The surface covered by this minibinder lay on an actinomycete siderophore-interacting protein. It spanned several strands, the neighbouring loops and a helical stretch near the C-terminus, where arginines lay among nonpolar side chains. All structures were computer models, and all effects on binding were predicted from them rather than measured.

Target sequence: MARGFQGVVLRVFGARDHTATVTETVRIASHCVRIRMVSPTLFDEVVPEPAAWLRFWFPDPGGSGAEFQRAYTISEADVAGGRFAVDVVLHDPAGPASSWARTVEPGATIAVMSLMGSSRFAAPSERPAGYLLIGDSASIPGINGIIGTVPDDVPIETYLEQHDDEDPLIPLARHPLSRVHWVARRDAKSLAEALEARDWSGWYAWATPEATTLKHVRNRLRDEFGFAKSDIHAQAYWSAGRAMGTRRGESAVAPGESAVPPSGTAPASATQGARRTQAVDRLLAPLRRR

Starting binder: MFEKLSKQQKANIAFEFVEISAEGVLSDDEEVFEDARERLRKLLEKTGVEVDEILEELKSRPELVKEQFGDGPEAEVIKDLLS

The helical, 83-residue starting binder was the first baseline, and each variant was built on and compared with the best design so far. Below, mutated residues are always the binder's and their contact partners the target's.

The first variant changed Ser27 to Ala, at a position in helix 1 with no steady target contact. It underperformed in silico. Alanine found no partner either, but the pose shifted and the binder's Glu16 lost its packing on target Leu115, which may explain the decline.

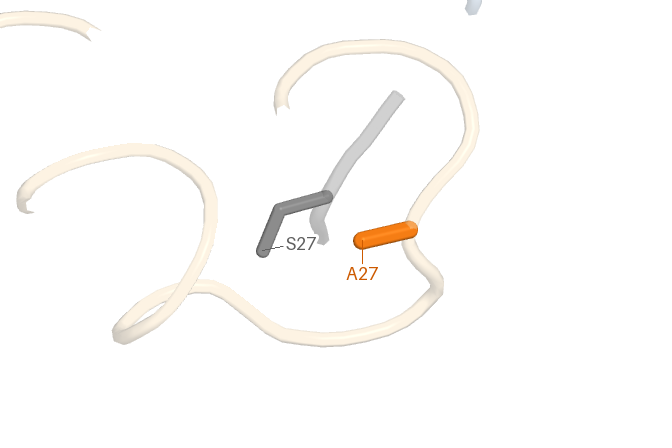
Ser27 to Ala, with no target residue near enough to draw; close-ups show old side chains in gray, new ones in orange and target residues in blue. These views use one predicted model apiece and draw its polar contacts as dashes; the description keeps to bonds found in a majority of the models.

Four mutations came together next: Glu16 to Leu, Glu30 to Thr, Thr47 to Ser and Leu64 to Ile. Glu16 had paired with target Arg55 and lain against Leu115, Glu30 had paired with Arg282, and Thr47 had a backbone hydrogen bond to Arg11. Leu64 had no lasting partner. The variant was expected to be a far weaker binder and could not be placed reliably on the target. Removing acids that faced arginines was a plausible cause, though no mutation was isolated.

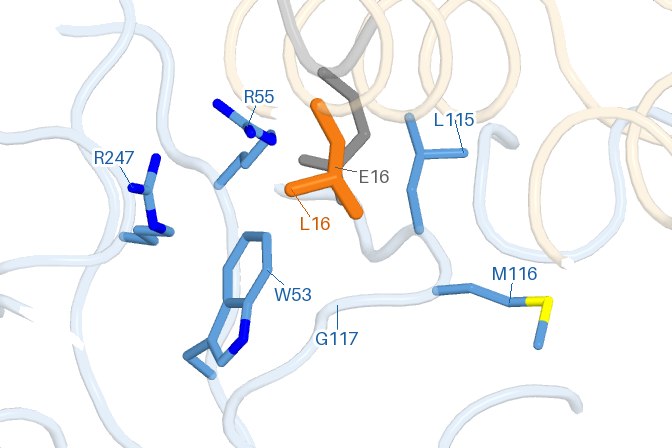
Glu16 to Leu, overlaid on the earlier pose, near target Trp53, Arg55, Leu115 and Met116.

In helix 2, Glu31 only grazed target Lys229. The mutation Glu31 to Trp outperformed the starting design in silico and became the baseline. The indole lay against Arg218, Lys229 and Ile232, probably gaining from the nonpolar surface that long basic side chains offer alongside isoleucine. The pose moved, costing the binder's Gln8 its contact with target Trp57 and Asn12 its hydrogen bond to Gln69.

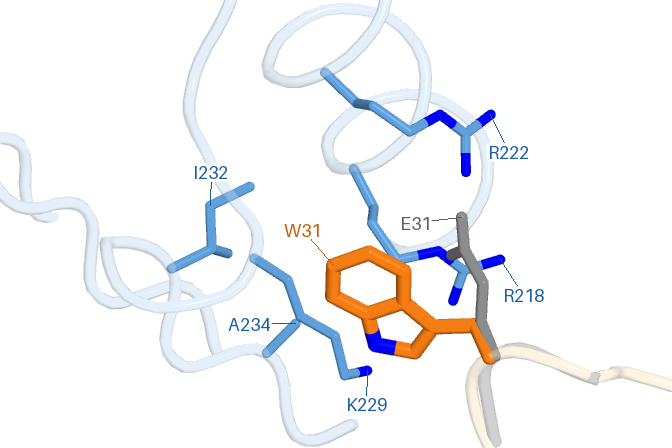
Glu31 to Trp, with the old binder overlaid on the new pose, among target Arg218, Lys229 and Ile232.

Val25 to Pro altered a helix 1 residue that rested on target Arg276, Ala279 and Val280. A weaker binder was expected. Proline kept the latter two contacts but lost Arg276, and the pose shifted. Lacking a backbone NH, it may also have strained the helix.

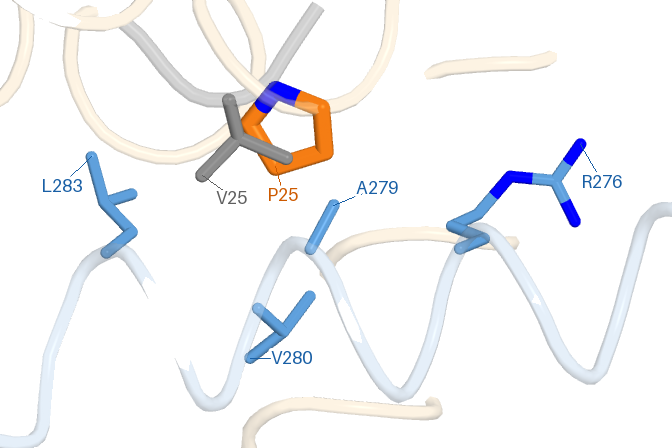
Val25 to Pro beside target Arg276, Ala279, Val280 and Leu283.

Val77 to Ile enlarged a helix 5 side chain that just brushed target Arg276 and Val280. The variant performed about like the baseline in silico and was not kept. Isoleucine settled against Arg276 while the binder's Glu76 stopped packing there, possibly an even trade.

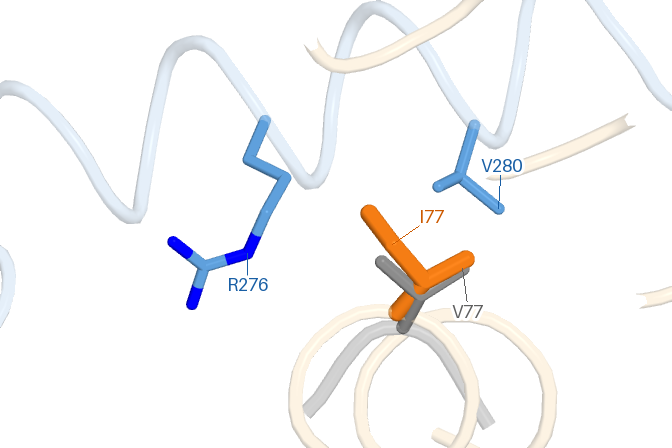
Val77 to Ile near target Arg276 and Val280.

Another variant combined Glu23 to Ile, Leu64 to Ser, Glu74 to Gly and Asp80 to Glu. Of these, only Asp80 held the target steadily, through a salt bridge to Arg276, a hydrogen bond to Thr277 and packing on Val280. The combination underperformed in silico. Glu80 retained Thr277 and Val280 but lost Arg276, and in the shifted pose the binder's Leu81 left Val280. The longer acid may have fitted poorly, although the other mutations could have disturbed the fold.

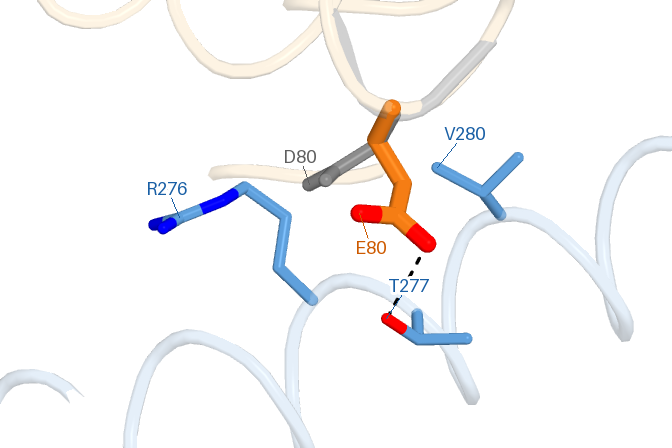
Asp80 to Glu, with the old binder overlaid on the new pose, by target Arg276, Thr277 and Val280.

Asp28 to Gln, Asp29 to Trp, Glu34 to Asp and Leu40 to Tyr were then applied together. In the loop after helix 1, Asp28 skimmed target Lys215 and Asp29 formed a salt bridge with Arg218. In helix 2, Glu34 lightly touched Lys229 and Leu40 sat on Leu283 and Leu287. This variant was expected to be a much weaker binder. Tyr40 kept both leucines, but the other new residues held nothing, and the binder's Trp31 and Arg37 lost contacts as the pose moved. Losing negative charge beside a basic patch may have contributed.

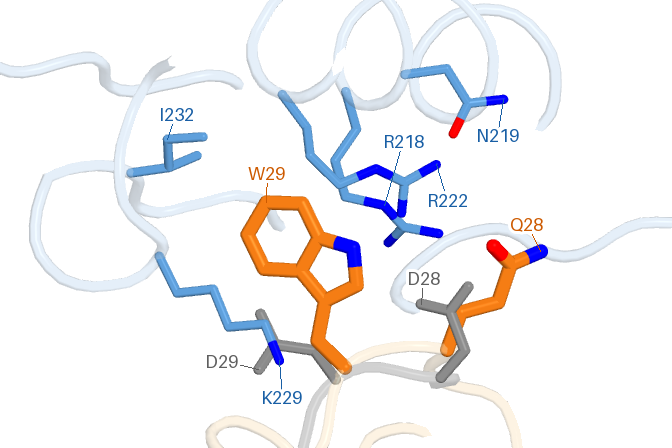
Asp29 to Trp and Asp28 to Gln, with the old binder overlaid on the new pose, near target Arg218, Arg222 and Lys229.

Ser27 to Ala was tried again, now alongside Trp31, in a pose where the serine grazed target Arg275. It outperformed the baseline in silico by a wide margin and was carried forward. Alanine only brushed Lys215 and Arg218, but the binder resettled, bringing its Gln8 and Ala11 onto target Trp57 and its Phe15 onto Gln69. Since the same mutation had hurt earlier, the benefit probably came from repositioning in this background rather than from alanine's own contacts.

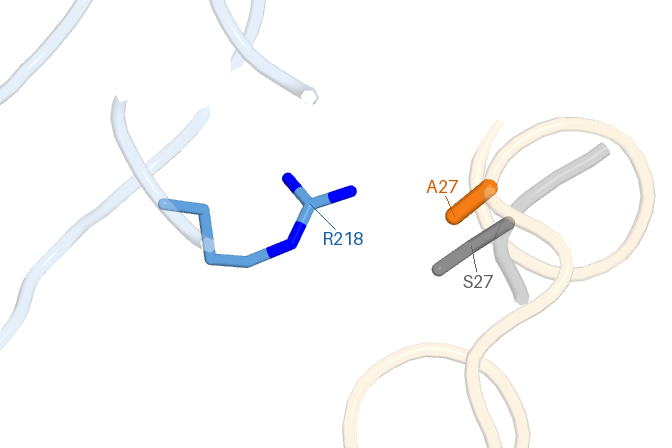
Ser27 to Ala, with the old binder overlaid on the new pose, near target Arg218.

Ile78 to Val shortened a helix 5 residue with no stable target partner. The result was expected to be a weaker binder. Valine also stayed clear of the target, while the binder's Asp80 gained packing on Arg276 and Glu76 lost it. These contacts did not explain the decline.

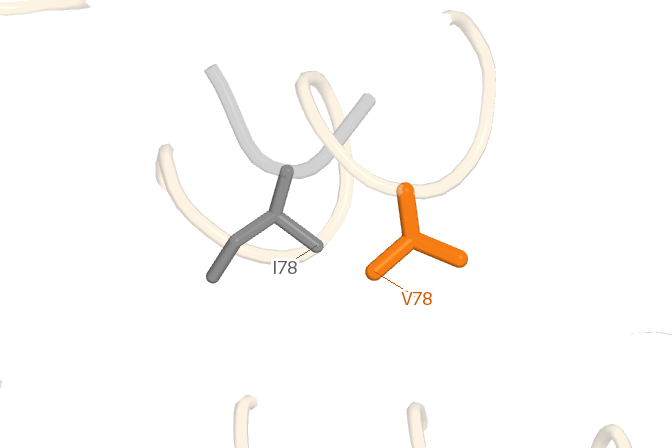
Ile78 to Val, with no target residue near enough to draw.

The next set was Ser21 to Ala, Val32 to Ala, Arg39 to Trp and Phe69 to Trp. Ser21 had marginal contact with target Leu283, as did Arg39 with Gln235. Val32 leaned on Arg218, and Phe69 had no steady partner. Expected to be a stronger binder, this variant became the baseline. Trp39 lay against Met116 and Arg120, both alanines made only glancing contact, and Trp69 made none that lasted. The binder's Asp35 also gained a salt bridge to Lys229, though a few packing contacts elsewhere lapsed. Replacing a positive charge with an aromatic ring on this basic surface was a plausible advantage, but the credit belonged to the whole set.

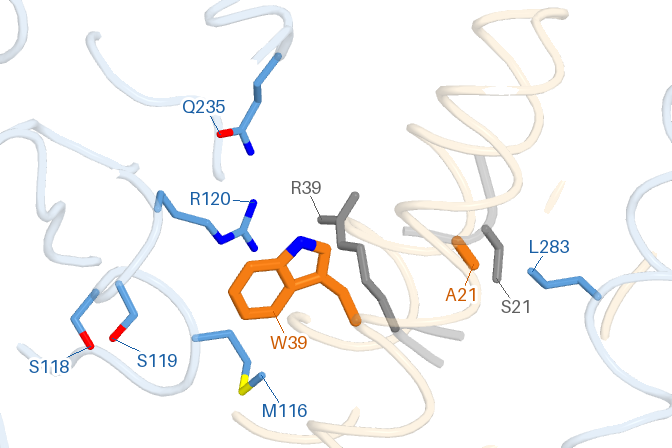
Arg39 to Trp and Ser21 to Ala near target Met116, Arg120, Gln235 and Leu283.

Arg37 to Leu was combined with Glu67 to Asp, Gly72 to Leu and Asp80 to Glu. Arg37 lay on target Pro286, close to the like-charged Arg282, and Glu67 touched Ala66. Gly72, in a loop, had no regular contact, while Asp80 held Arg276, Thr277 and Val280. In silico the variant underperformed severely, and no trustworthy pose emerged. Losing a flexible loop glycine or lengthening the acid at position 80 might have outweighed any relief of charge repulsion.

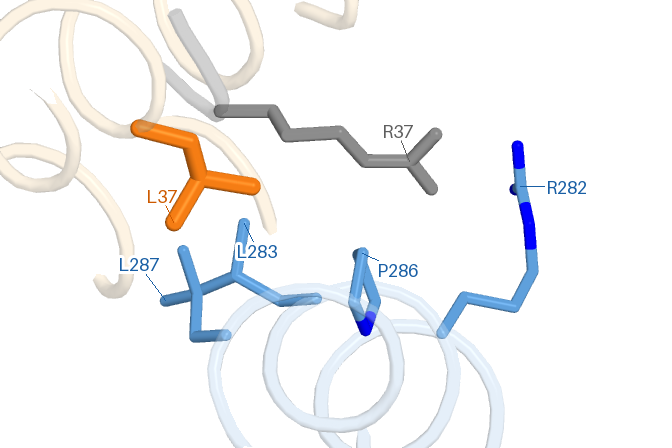
Arg37 to Leu, overlaid on the earlier pose, near target Arg282, Leu283, Pro286 and Leu287.

A further variant carried Asp28 to Glu, Asp52 to Glu, Trp69 to Leu and Glu76 to Asp. Asp28, Asp52 and Glu76 formed salt bridges with target Arg275, Arg288 and Arg276, respectively. Asp28 also had a backbone hydrogen bond to Lys215, and Trp69 had no steady contact. The variant underperformed in silico. Glu52 kept its bridge, but Glu28 scarcely reached Arg275, Asp76 touched Arg276 without pairing, and Leu69 found no partner. The charges were unchanged, so side-chain reach or the binder's internal packing may have mattered.

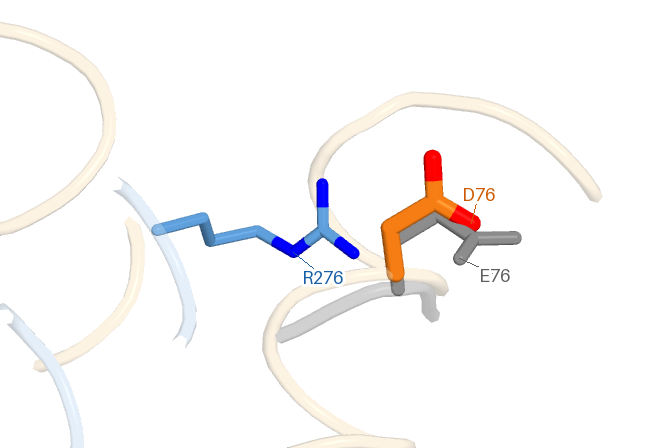
Glu76 to Asp beside target Arg276.

Glu67 to Ile replaced the helix 4 residue resting on target Ala66. Expected binding was essentially unchanged, and the baseline stood. Isoleucine touched Phe68 as well as Ala66, but the extra nonpolar contact apparently added little.

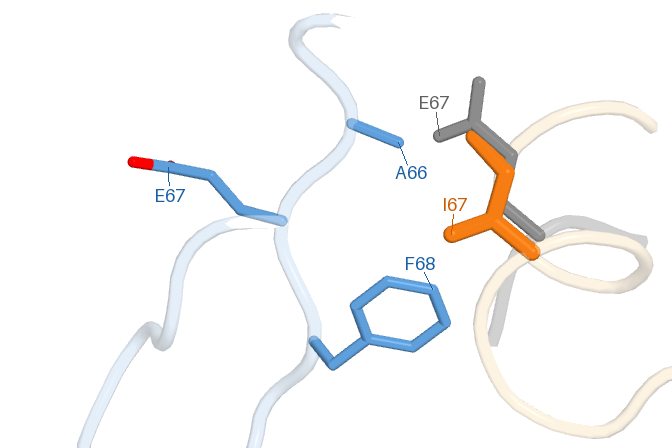
Glu67 to Ile beside target Ala66, Glu67 and Phe68.

Asp28 to Gln was tested alone, at the loop position bonded to target Lys215 and Arg275. It roughly matched the baseline in silico and was not adopted. Glutamine kept neither interaction, suggesting that both were dispensable here and that other mutations had driven the losses in earlier variants altering this position.

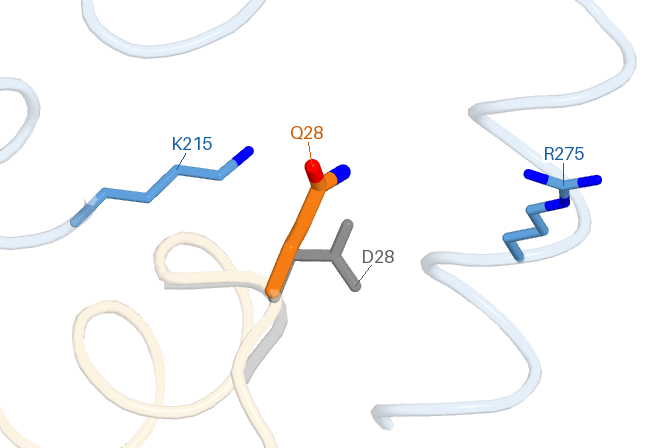
Asp28 to Gln near target Lys215 and Arg275.

The best design carried Ser21 to Ala, Ser27 to Ala, Glu31 to Trp, Val32 to Ala, Arg39 to Trp and Phe69 to Trp. Its interface was modelled with confidence, and it was expected to be a far stronger binder than the starting design.

Final binder: MFEKLSKQQKANIAFEFVEIAAEGVLADDEWAFEDAREWLRKLLEKTGVEVDEILEELKSRPELVKEQWGDGPEAEVIKDLLS

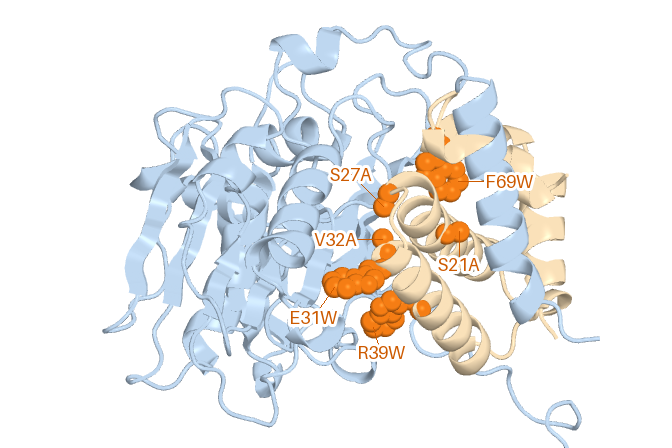
The final complex, with the target pale blue, the binder pale orange and side chains that differ from the start as orange spheres.

The predictions favored a binder that combined nonpolar packing with well-placed acids. Its Val25, Phe33, Leu40 and Leu81 covered the target helix from Ala279 to Leu287, while Asn12 and Phe15 met target Trp57 and Gln69 with hydrogen bonds and aromatic packing, respectively. Tryptophan suited binder position 31, beside target Lys229, and in combination position 39, beside Met116. Alanine at binder position 27 helped only once Trp31 was present.

The binder's Glu16, Asp29, Glu30, Glu76 and Asp80 paired with target arginines, and variants that removed or resized these acids fared worse, though always with other mutations present. Binder positions 28, 67 and 77 tolerated the single substitutions tried. The predictions argued against proline at position 25, valine at 78, and altering several of the binder's salt bridges at once.